A loop tyrosine, with a leucine beside it and acidic residues close by in the sequence, gives this binding site its mixed character. It belongs to an FHA domain-containing protein from Agaricomycetes, and the site also takes in neighboring loops and a hydrophobic stretch of strand.

Target sequence: MKAPVLVLLPLDDSFLYSEEITLPKSGHVKIGRSCGLATIPDDAHVYFDSEVLSRKHAEVWAKDGKIFIKDTESYNGTFVNGKRLSVEDKASEPCELNSGDFVEFGIDVLGEGGATVHRKISARVICEM

The binder was an antibody Fv, which began as: VH: EVQLQQSGAELVKPGASVKLSCTASGFSLLIHEIHWVKQRPEKGLEWIGRILAALQSIKYDPKFQDKATITADTSSNTAYLQLSSLTSEDTAVYYCAGAFSKGKIYWGQGTTLTVSS VL: DIQMTQSPASLSASVGETVTITCRASGNIKNRVAWYQQKQGKSPQLLVYNADRLADGVPSRFSGSGSGTQYSLKINSLQPEDFGSYYCQHVYRIPFTFGGGTKLEIK

The two are predicted to dock like this:
């Protein structure tokens, strides 16, 4: 039996390379902002180098042949298909992800000239069971 | 193990077109970006463009917009670089590269293209 | 488009010396810099990503540093296998341009 895989494909060049996340049989993979050099990569975490993400932003996991995401009290939010999963600083209920879904972490921050100063992370989802 | 195998050397005449190939093994090019890079003799590296096939997302350096066409065939796990209206300026080695998160980049072996009358 | 100005274009050094290669970006690239080594006749190989992280298997005598628009690759205690060409590349926004390269030759 193959481990489930969640693929995050970068939309709008909001991050560099697709994230291929192998989901363990038990436990959650944590998603959050990178703390630069002090952040050590491992299989239990996915880090984005983005100012608009919280250090503990969201979690993803597999259960009963499905893949789920939840917001973990992020400031700027986690969105699935344009819908914010929870209000600021509140954890969400689990939300099922399906291939073709669209996930966002954070919001764009605009400067005084209307240019984007910090970009949200936007991804197209592929679920491989 | 991840590998990118490029097609063999090409000798073509000015004005022709050529299609170079890059076949991936050990990963799916459907969900991972394939980049193309040019290196003329005794010159540096130039980024041409990249494709992410799952999103039908193809991007080019503007310098190559009218010269290069990047495509992929996901059923054969192969990316292509087509070069048109060839001139001596197109004589170069062309590399494909698969780029992954966490500092992993795999390069093909390069394809030498010679444009000569 | 963001351009990378790499210097020096060539450099002669002896085994055991320490050398530094620099790249200046025409705009802030927020540490999204890679450094590559290329031996003659071979494909490039990644040395450093995200400005200061070593790729797997790269000796610790290599180090990257910098921020904003200024970035450097340092090679401590040069070894015979370190001679070749070096390139920086930004991967901040398309197009992902390379620096002009530095040819490192034995003195």
């Amino acid at each position: 039996m193959k481990a489930p895989v969640l693929v995050l494909l970068p939309l709008d060049d909001s991050f560099l390379y697709s994230e291929e996340i192998t989901l363990p049989k038990s436990g959650h993979v944590k998603i959050g902002r990178s703390c630069g050099l002090a952040t050590i990569p491992d299989d239990a975490h996915v880090y984005f180098d983005s100012e608009v993400l919280s250090r503990k932003h969201a979690e993803v996991w597999a259960k009963d042949g499905k893949i789920f995401i939840k917001d973990t009290e992020s400031y700027n939010g986690t969105f699935v298909n344009g819908k914010r999963l929870s209000v600021e600083d509140k954890a969400s209920e689990p939300c099922e992800l399906n291939s073709g879904d669209f996930v966002e972490f954070g919001i764009d921050v605009l400067g005084e000239g209307g240019a984007t100063v910090h970009r949200k992370i936007s991804a197209r989802v592929i679920c491989e069971m | 193990e991840v590998q990118l195998q490029q097609s063999g050397a090409e000798l073509v005449k000015p004005g022709a077109s050529v299609k170079l190939s890059c076949t991936a093994s050990g990963f799916s090019l459907l969900i991972h970006e394939i980049h193309w890079v040019k290196q003329r003799p005794e010159k540096g590296l130039e980024w041409i463009g990249r494709i992410l096939a799952a999103l039908q997302s193809i991007k080019y350096d503007p310098k190559f917009q009218d010269k290069a066409t990047i495509t992929a065939d996901t059923s054969s796990n192969t990316a292509y670089l087509q070069l048109s209206s060839l001139t001596s300026e197109d004589t170069a080695v062309y590399y494909c590269a698969g780029a992954f998160s966490k500092g992993k980049i795999y390069w093909g072996q390069g394809t030498t293209l010679t444009v000569s009358s | 488009d963001i351009q990378m100005t790499q210097s020096p274009a060539s450099l002669s050094a002896s085994v055991g010396e320490t050398v530094t290669i620099t790249c200046r970006a025409s705009g802030n690239i927020k540490n999204r810099v890679a450094w590559y080594q290329q031996k003659q006749g071979k494909s490039p190989q990644l040395l450093v990503y995200n400005a200061d992280r070593l790729a797997d298997g790269v000796p610790s005598r290599f180090s990257g540093s910098g921020s904003g628009t200024q970035y450097s690759l340092k090679i401590n205690s040069l070894q015979p296998e370190d001679f070749g060409s070096y390139y920086c590349q930004h991967v901040y926004r398309i197009p992902f341009t390379f620096g002009g390269g530095t040819k490192l030759e034995i003195k």

Residues are numbered sequentially along each chain, not by an antibody scheme. Binder residues carry the prefix VH or VL. All structures and changes in binding described here were computed, and none was measured. Each variant was compared with the reference, the best design up to that point.

## Variant 1: VH position 31

VH Ile31→Met made predicted binding far weaker and was discarded. The CDR-H1 isoleucine had rested against target Val7, Leu9 and Glu20, with a backbone hydrogen bond to Ser18. The methionine variant could not be placed reliably, which suggested that this strand surface suited a compact, branched side chain better than a long, flexible one.

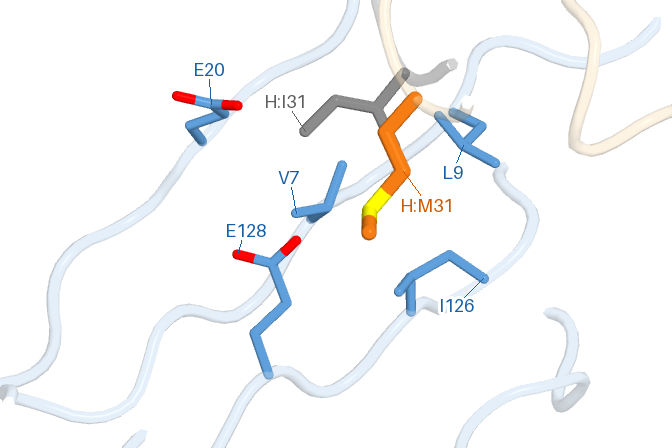
VH Ile31→Met, with the old side chain in gray, the new in orange, and target residues including Val7, Leu9 and Glu20 in blue. Throughout, dashed lines are the polar contacts of just the one model drawn; only those that persist from model to model count as bonds in the text.

## Variant 2: VH position 101

The CDR-H3 swap VH Ser101→Val ranked lower and was dropped. Serine had hydrogen-bonded to target Glu19, whereas valine, lacking a hydroxyl, only grazed Tyr17. VL Arg53 also lost its bond to the target Thr39 backbone, and VH Glu33 approached the similarly charged target Asp13. Gains elsewhere, including a salt bridge from VH Lys102 to Glu19, apparently did not compensate.

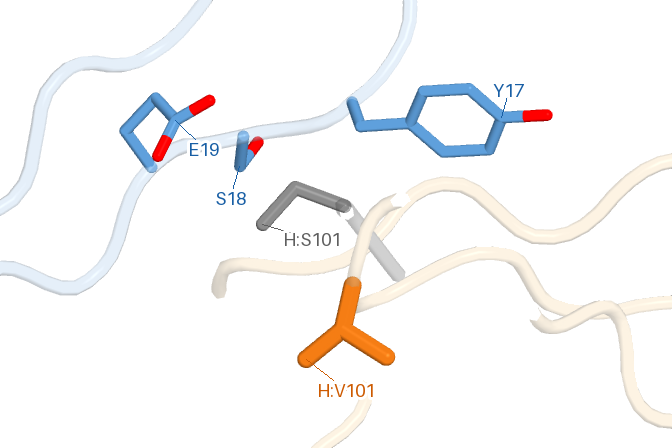
VH Ser101→Val with target Tyr17, Ser18 and Glu19.

## Variant 3: VL position 52

With VL Asp52→Asn, predicted affinity increased, and this variant became the reference. The CDR-L2 aspartate had hardly reached target Leu37, but asparagine settled against it. A neutral amide is cheaper to remove from water than a carboxylate, which probably made it a better neighbor for the leucine.

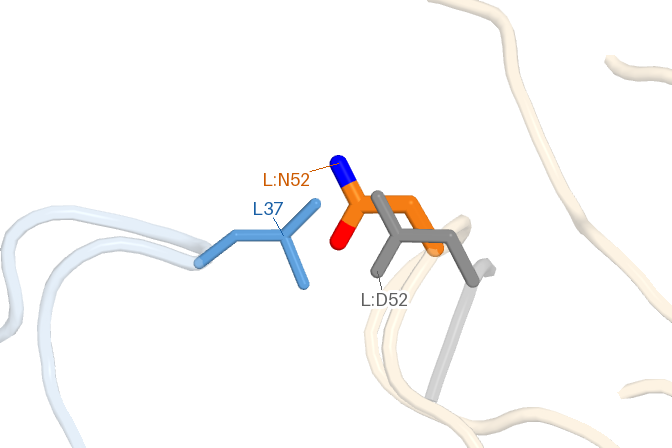
VL Asp52→Asn beside target Leu37.

## Variant 4: VL position 31

VL Asn31→Tyr left computed binding about level and was not kept. The CDR-L1 asparagine had no lasting target contact. Tyrosine lay against target Leu37, and VL Arg53 gained a hydrogen bond to that residue's backbone, but VH Leu52 came away from target Leu9. These changes may have offset one another.

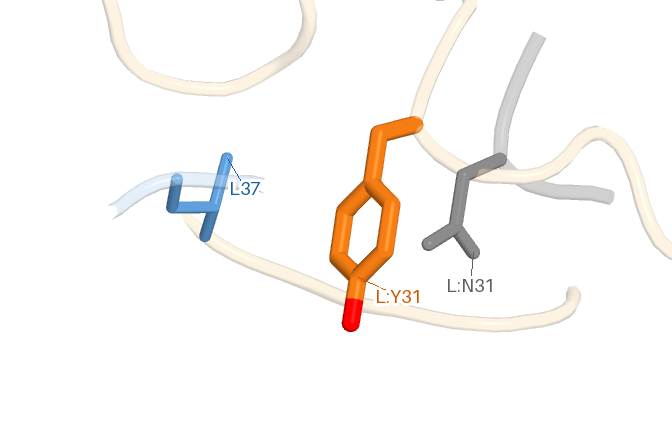
VL Asn31→Tyr and target Leu37.

## Variant 5: VH position 55

Computed binding went down sharply with VH Leu55→Phe, so the reference stood. The CDR-H2 leucine had nestled among target Leu9, Leu11 and Arg124. Phenylalanine gave no dependable binding geometry, perhaps because its rigid ring did not fit that space.

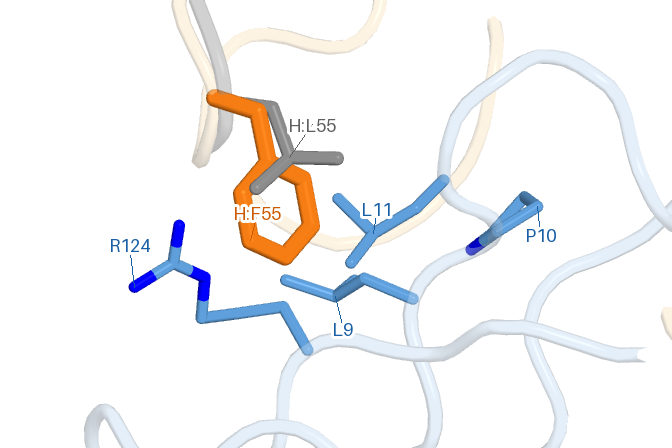
VH Leu55→Phe laid onto the earlier design's pose, with target Leu9, Pro10, Leu11 and Arg124.

## Variant 6: VH position 32

VH His32→Tyr was computed to be unfavorable and was set aside. The CDR-H1 histidine had both hydrogen-bonded to target Glu20 and leaned against it, while tyrosine kept only the bond. VH Glu33 also drew near target Asp13. The longer ring may have seated the loop less well.

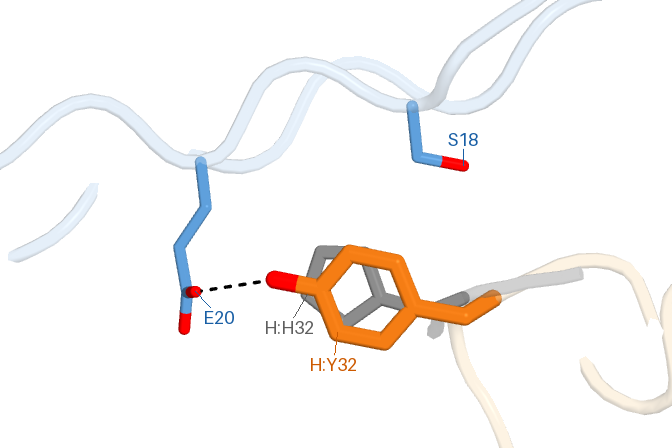
VH His32→Tyr near target Ser18 and Glu20.

## Variant 7: VL position 91

Predicted affinity was essentially unchanged by VL Val91→Leu, and valine stayed. Either CDR-L3 side chain contacted target Leu16. With the larger one, however, VL Phe96 lost Leu16, VH Leu55 lost target Leu11, and VH Glu33 neared target Asp13. The added bulk seemed to rearrange the packing without improving it.

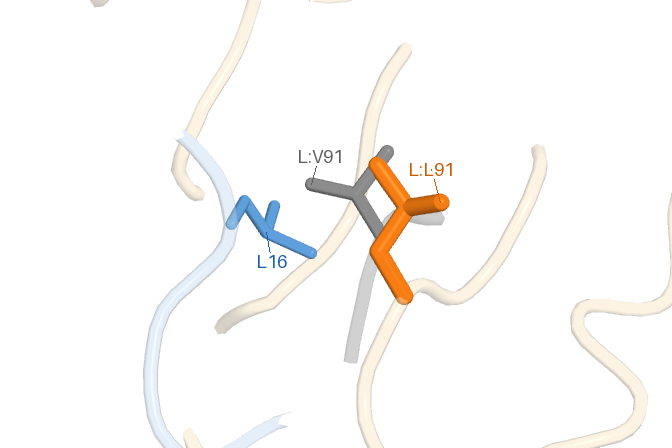
VL Val91→Leu with target Leu16.

## Variant 8: VH position 55

VH Leu55→Trp ranked far lower and was rejected. Leucine's fit against target Leu9, Leu11 and Arg124 gave way to an uncertain model of the complex. As with phenylalanine, crowding by an aromatic ring was a plausible cause.

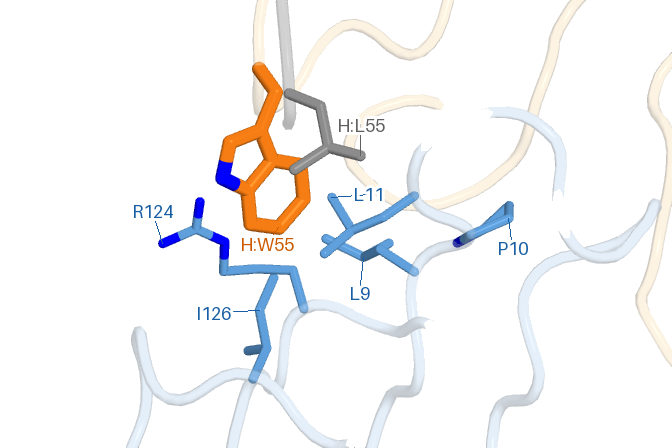
VH Leu55→Trp superimposed on the earlier design's pose, with target Leu9, Leu11, Arg124 and Ile126.

## Variant 9: VH position 55

For VH Leu55→Ser, predicted binding was far weaker, and leucine was retained. Again no trustworthy structure emerged. A small polar residue would leave target Leu9, Leu11 and Arg124 poorly covered, so excess bulk could not explain every result here. The position appeared to need both hydrophobicity and a particular size.

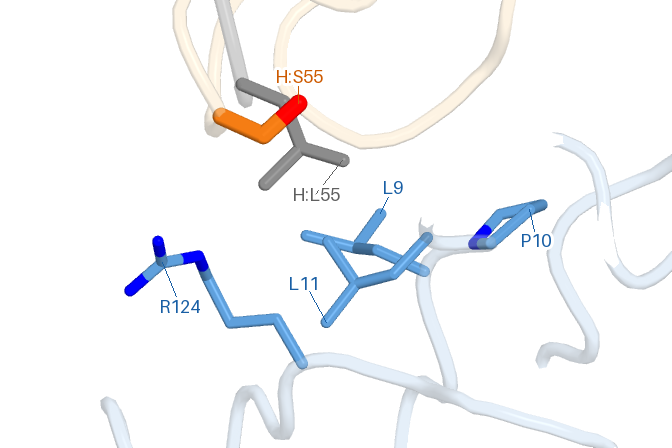
VH Leu55→Ser with target Leu9, Pro10, Leu11 and Arg124.

## Variant 10: VH position 99

VH Ala99→Leu was computed to be favorable and joined VL Asn52 in the reference. The CDR-H3 alanine had reached only target Tyr17, whereas leucine spanned Leu16 and Tyr17. VH Lys102 also gained contact with Tyr17 and a hydrogen bond to the target Tyr47 backbone. Better burial of this loop probably outweighed the costs: VH Leu55 lost target Leu11, VL Phe96 lost Leu16, and VH Glu33 came close to target Asp13.

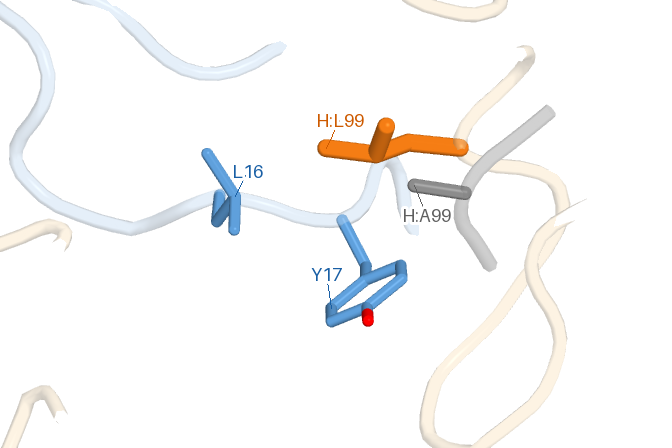
VH Ala99→Leu beside target Leu16 and Tyr17.

## Variant 11: VH position 50

Predicted affinity decreased greatly with VH Arg50→Ile, which was not adopted. The CDR-H2 arginine had formed a salt bridge with target Asp13, and without it the binder had no well-defined placement. Isoleucine offers neither the charge nor the reach, and likely left the aspartate unpaired near VH Glu33.

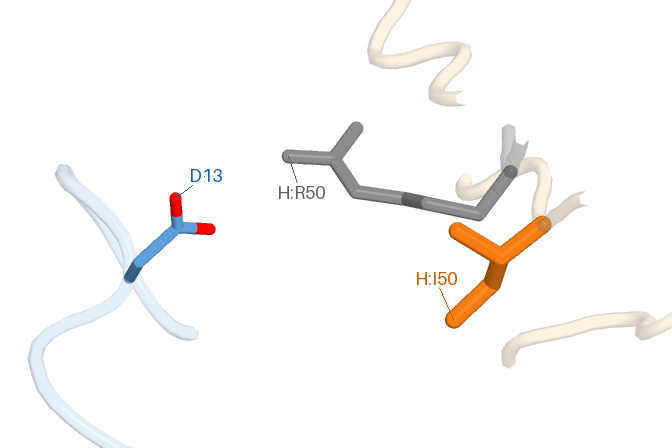
VH Arg50→Ile and target Asp13.

## Variant 12: VH position 33

Computed binding went up with VH Glu33→Ser, and the swap was added to the reference. The CDR-H1 glutamate had held a negative charge near target Asp13, while serine merely brushed Leu16. Packing formed between VH His32 and target Glu20, VH Ala54 and target Leu9, and VL Phe96 and target Leu16. Relief of repulsion probably let these surfaces close together.

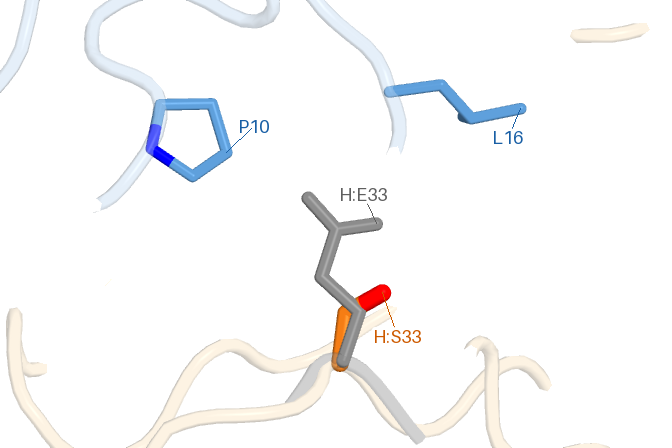
VH Glu33→Ser with target Pro10 and Leu16.

## Variant 13: VH position 33

VH Ser33→Arg ranked lower, so serine remained. Where serine had scarcely met the target, arginine pressed against Pro10 and Asp13 and formed a salt bridge with the latter. However, VH His32 lost its packing with target Glu20, as did VH Ala54 with Leu9. With VH Arg50 already available to Asp13, another bulky cation may have disturbed more than it supplied.

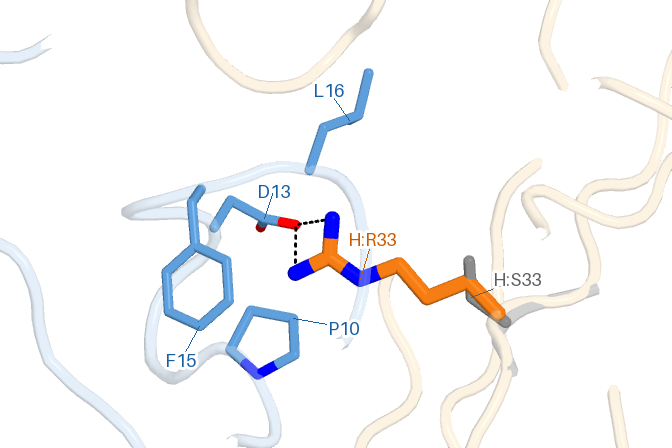
VH Ser33→Arg among target Pro10, Asp13, Phe15 and Leu16.

## Variant 14: VL position 30

VL Lys30→Ser made no appreciable difference to predicted binding and was not carried forward. The CDR-L1 lysine had lain against target Val117, while serine found no stable partner. Packing between VH His32 and target Glu20 also lapsed, suggesting that neither contact mattered much by itself.

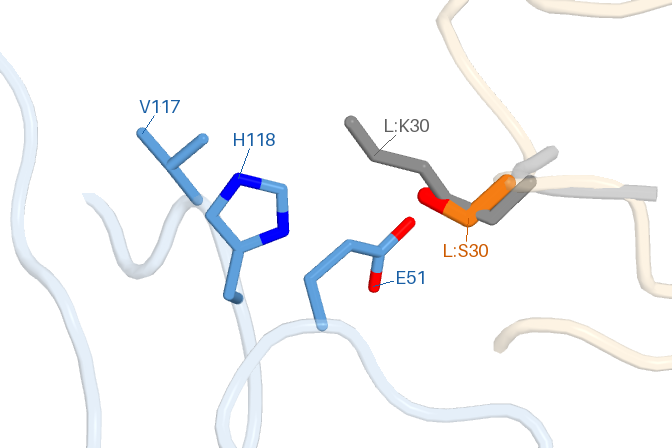
VL Lys30→Ser with target Glu51, Val117 and His118.

## Variant 15: VH position 99

VH Leu99→Glu was computed to be strongly unfavorable, and the reference kept leucine. Glutamate still met target Tyr17 but no longer Leu16. VL Phe96 also lost Leu16, and VL Asn52 lost target Leu37. The likely penalty was a charge buried where alanine had been tolerated and leucine preferred.

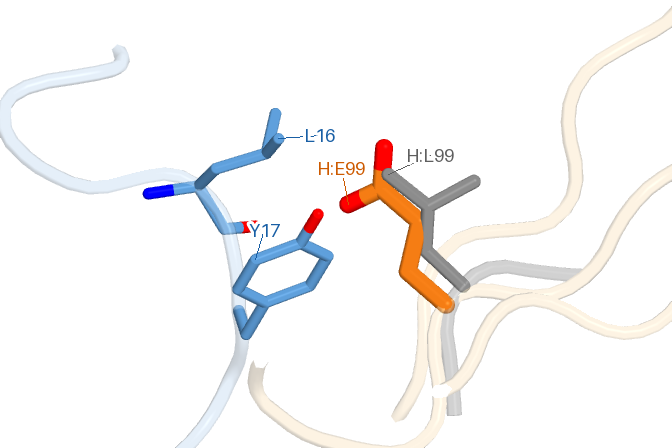
VH Leu99→Glu near target Leu16 and Tyr17.

## Variant 16: VL position 92

The VL Tyr92→Phe variant ranked alongside the reference and did not replace it. The CDR-L3 residue kept its backbone hydrogen bond to target Arg119 but stopped packing against it. The hydroxyl therefore seemed dispensable, as might be expected for a bond made through the main chain.

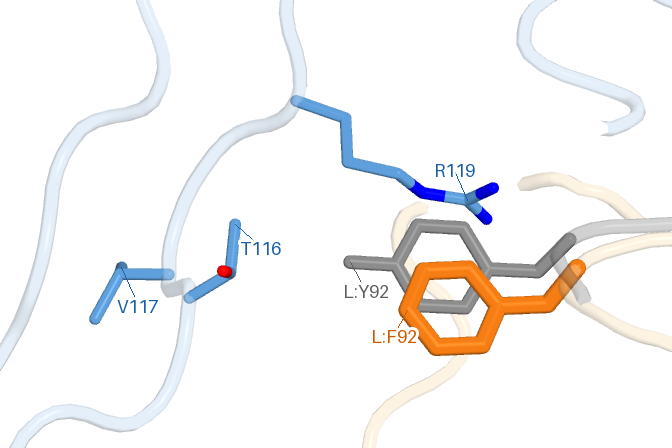
VL Tyr92→Phe with target Thr116, Val117 and Arg119.

## Variant 17: VL position 32

Computed binding held roughly steady with VL Arg32→Asn, leaving the reference in place. The CDR-L1 arginine had hydrogen-bonded to the target Asp49 backbone while sitting near the positive target Arg119. Asparagine made no persistent contact, and VH His32 lost its packing with target Glu20. Removing an attraction and a repulsion together may have balanced out.

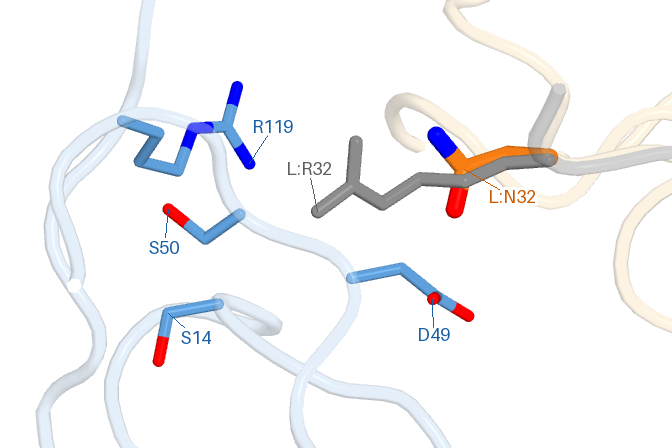
VL Arg32→Asn with target Ser14, Asp49, Ser50 and Arg119.

## The resulting design

The best design was variant 12, carrying VH Glu33→Ser/VH Ala99→Leu/VL Asp52→Asn. Its predicted binding was far stronger than that of the starting Fv, and its interface was modelled with confidence.

Final sequence: VH: EVQLQQSGAELVKPGASVKLSCTASGFSLLIHSIHWVKQRPEKGLEWIGRILAALQSIKYDPKFQDKATITADTSSNTAYLQLSSLTSEDTAVYYCAGLFSKGKIYWGQGTTLTVSS VL: DIQMTQSPASLSASVGETVTITCRASGNIKNRVAWYQQKQGKSPQLLVYNANRLADGVPSRFSGSGSGTQYSLKINSLQPEDFGSYYCQHVYRIPFTFGGGTKLEIK

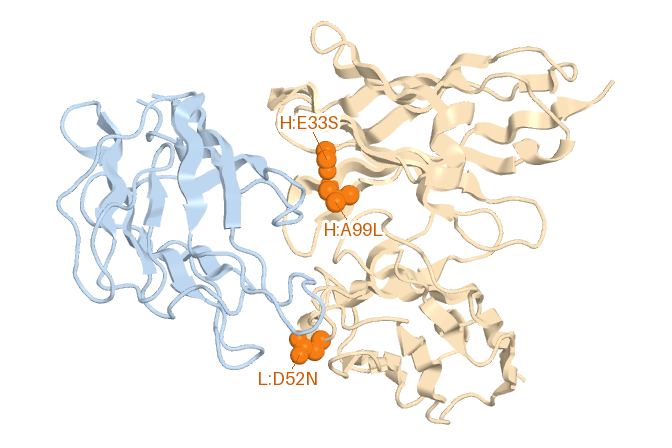
The final complex, with the target in pale blue, the binder in pale orange, and side chains that differ from the start as orange spheres.

## What the target wants from a binder

The predictions favored medium-sized, branched hydrophobic side chains at the main VH contacts: VH Ile31 against target Val7 and Leu9, VH Leu55 among target Leu9, Leu11 and Arg124, and VH Leu99 over target Leu16 and Tyr17. They argued strongly against methionine at VH 31, aromatic rings or serine at VH 55, and an acid at VH 99.

Near the target's acidic residues, they favored VH Arg50 for Asp13, VH His32 for Glu20, and serine over valine at VH 101 near Glu19. VH 33 was best kept small and neutral, since serine outranked both an acid and an arginine that added a salt bridge.

The VL positions tested were more tolerant, apart from a preference for neutral VL Asn52 beside target Leu37. Overall, predicted binding was best served by fitting the hydrophobic patches without overfilling them, preserving the salt bridge to target Asp13, and keeping binder carboxylates away from target Asp13, Leu16 and Leu37.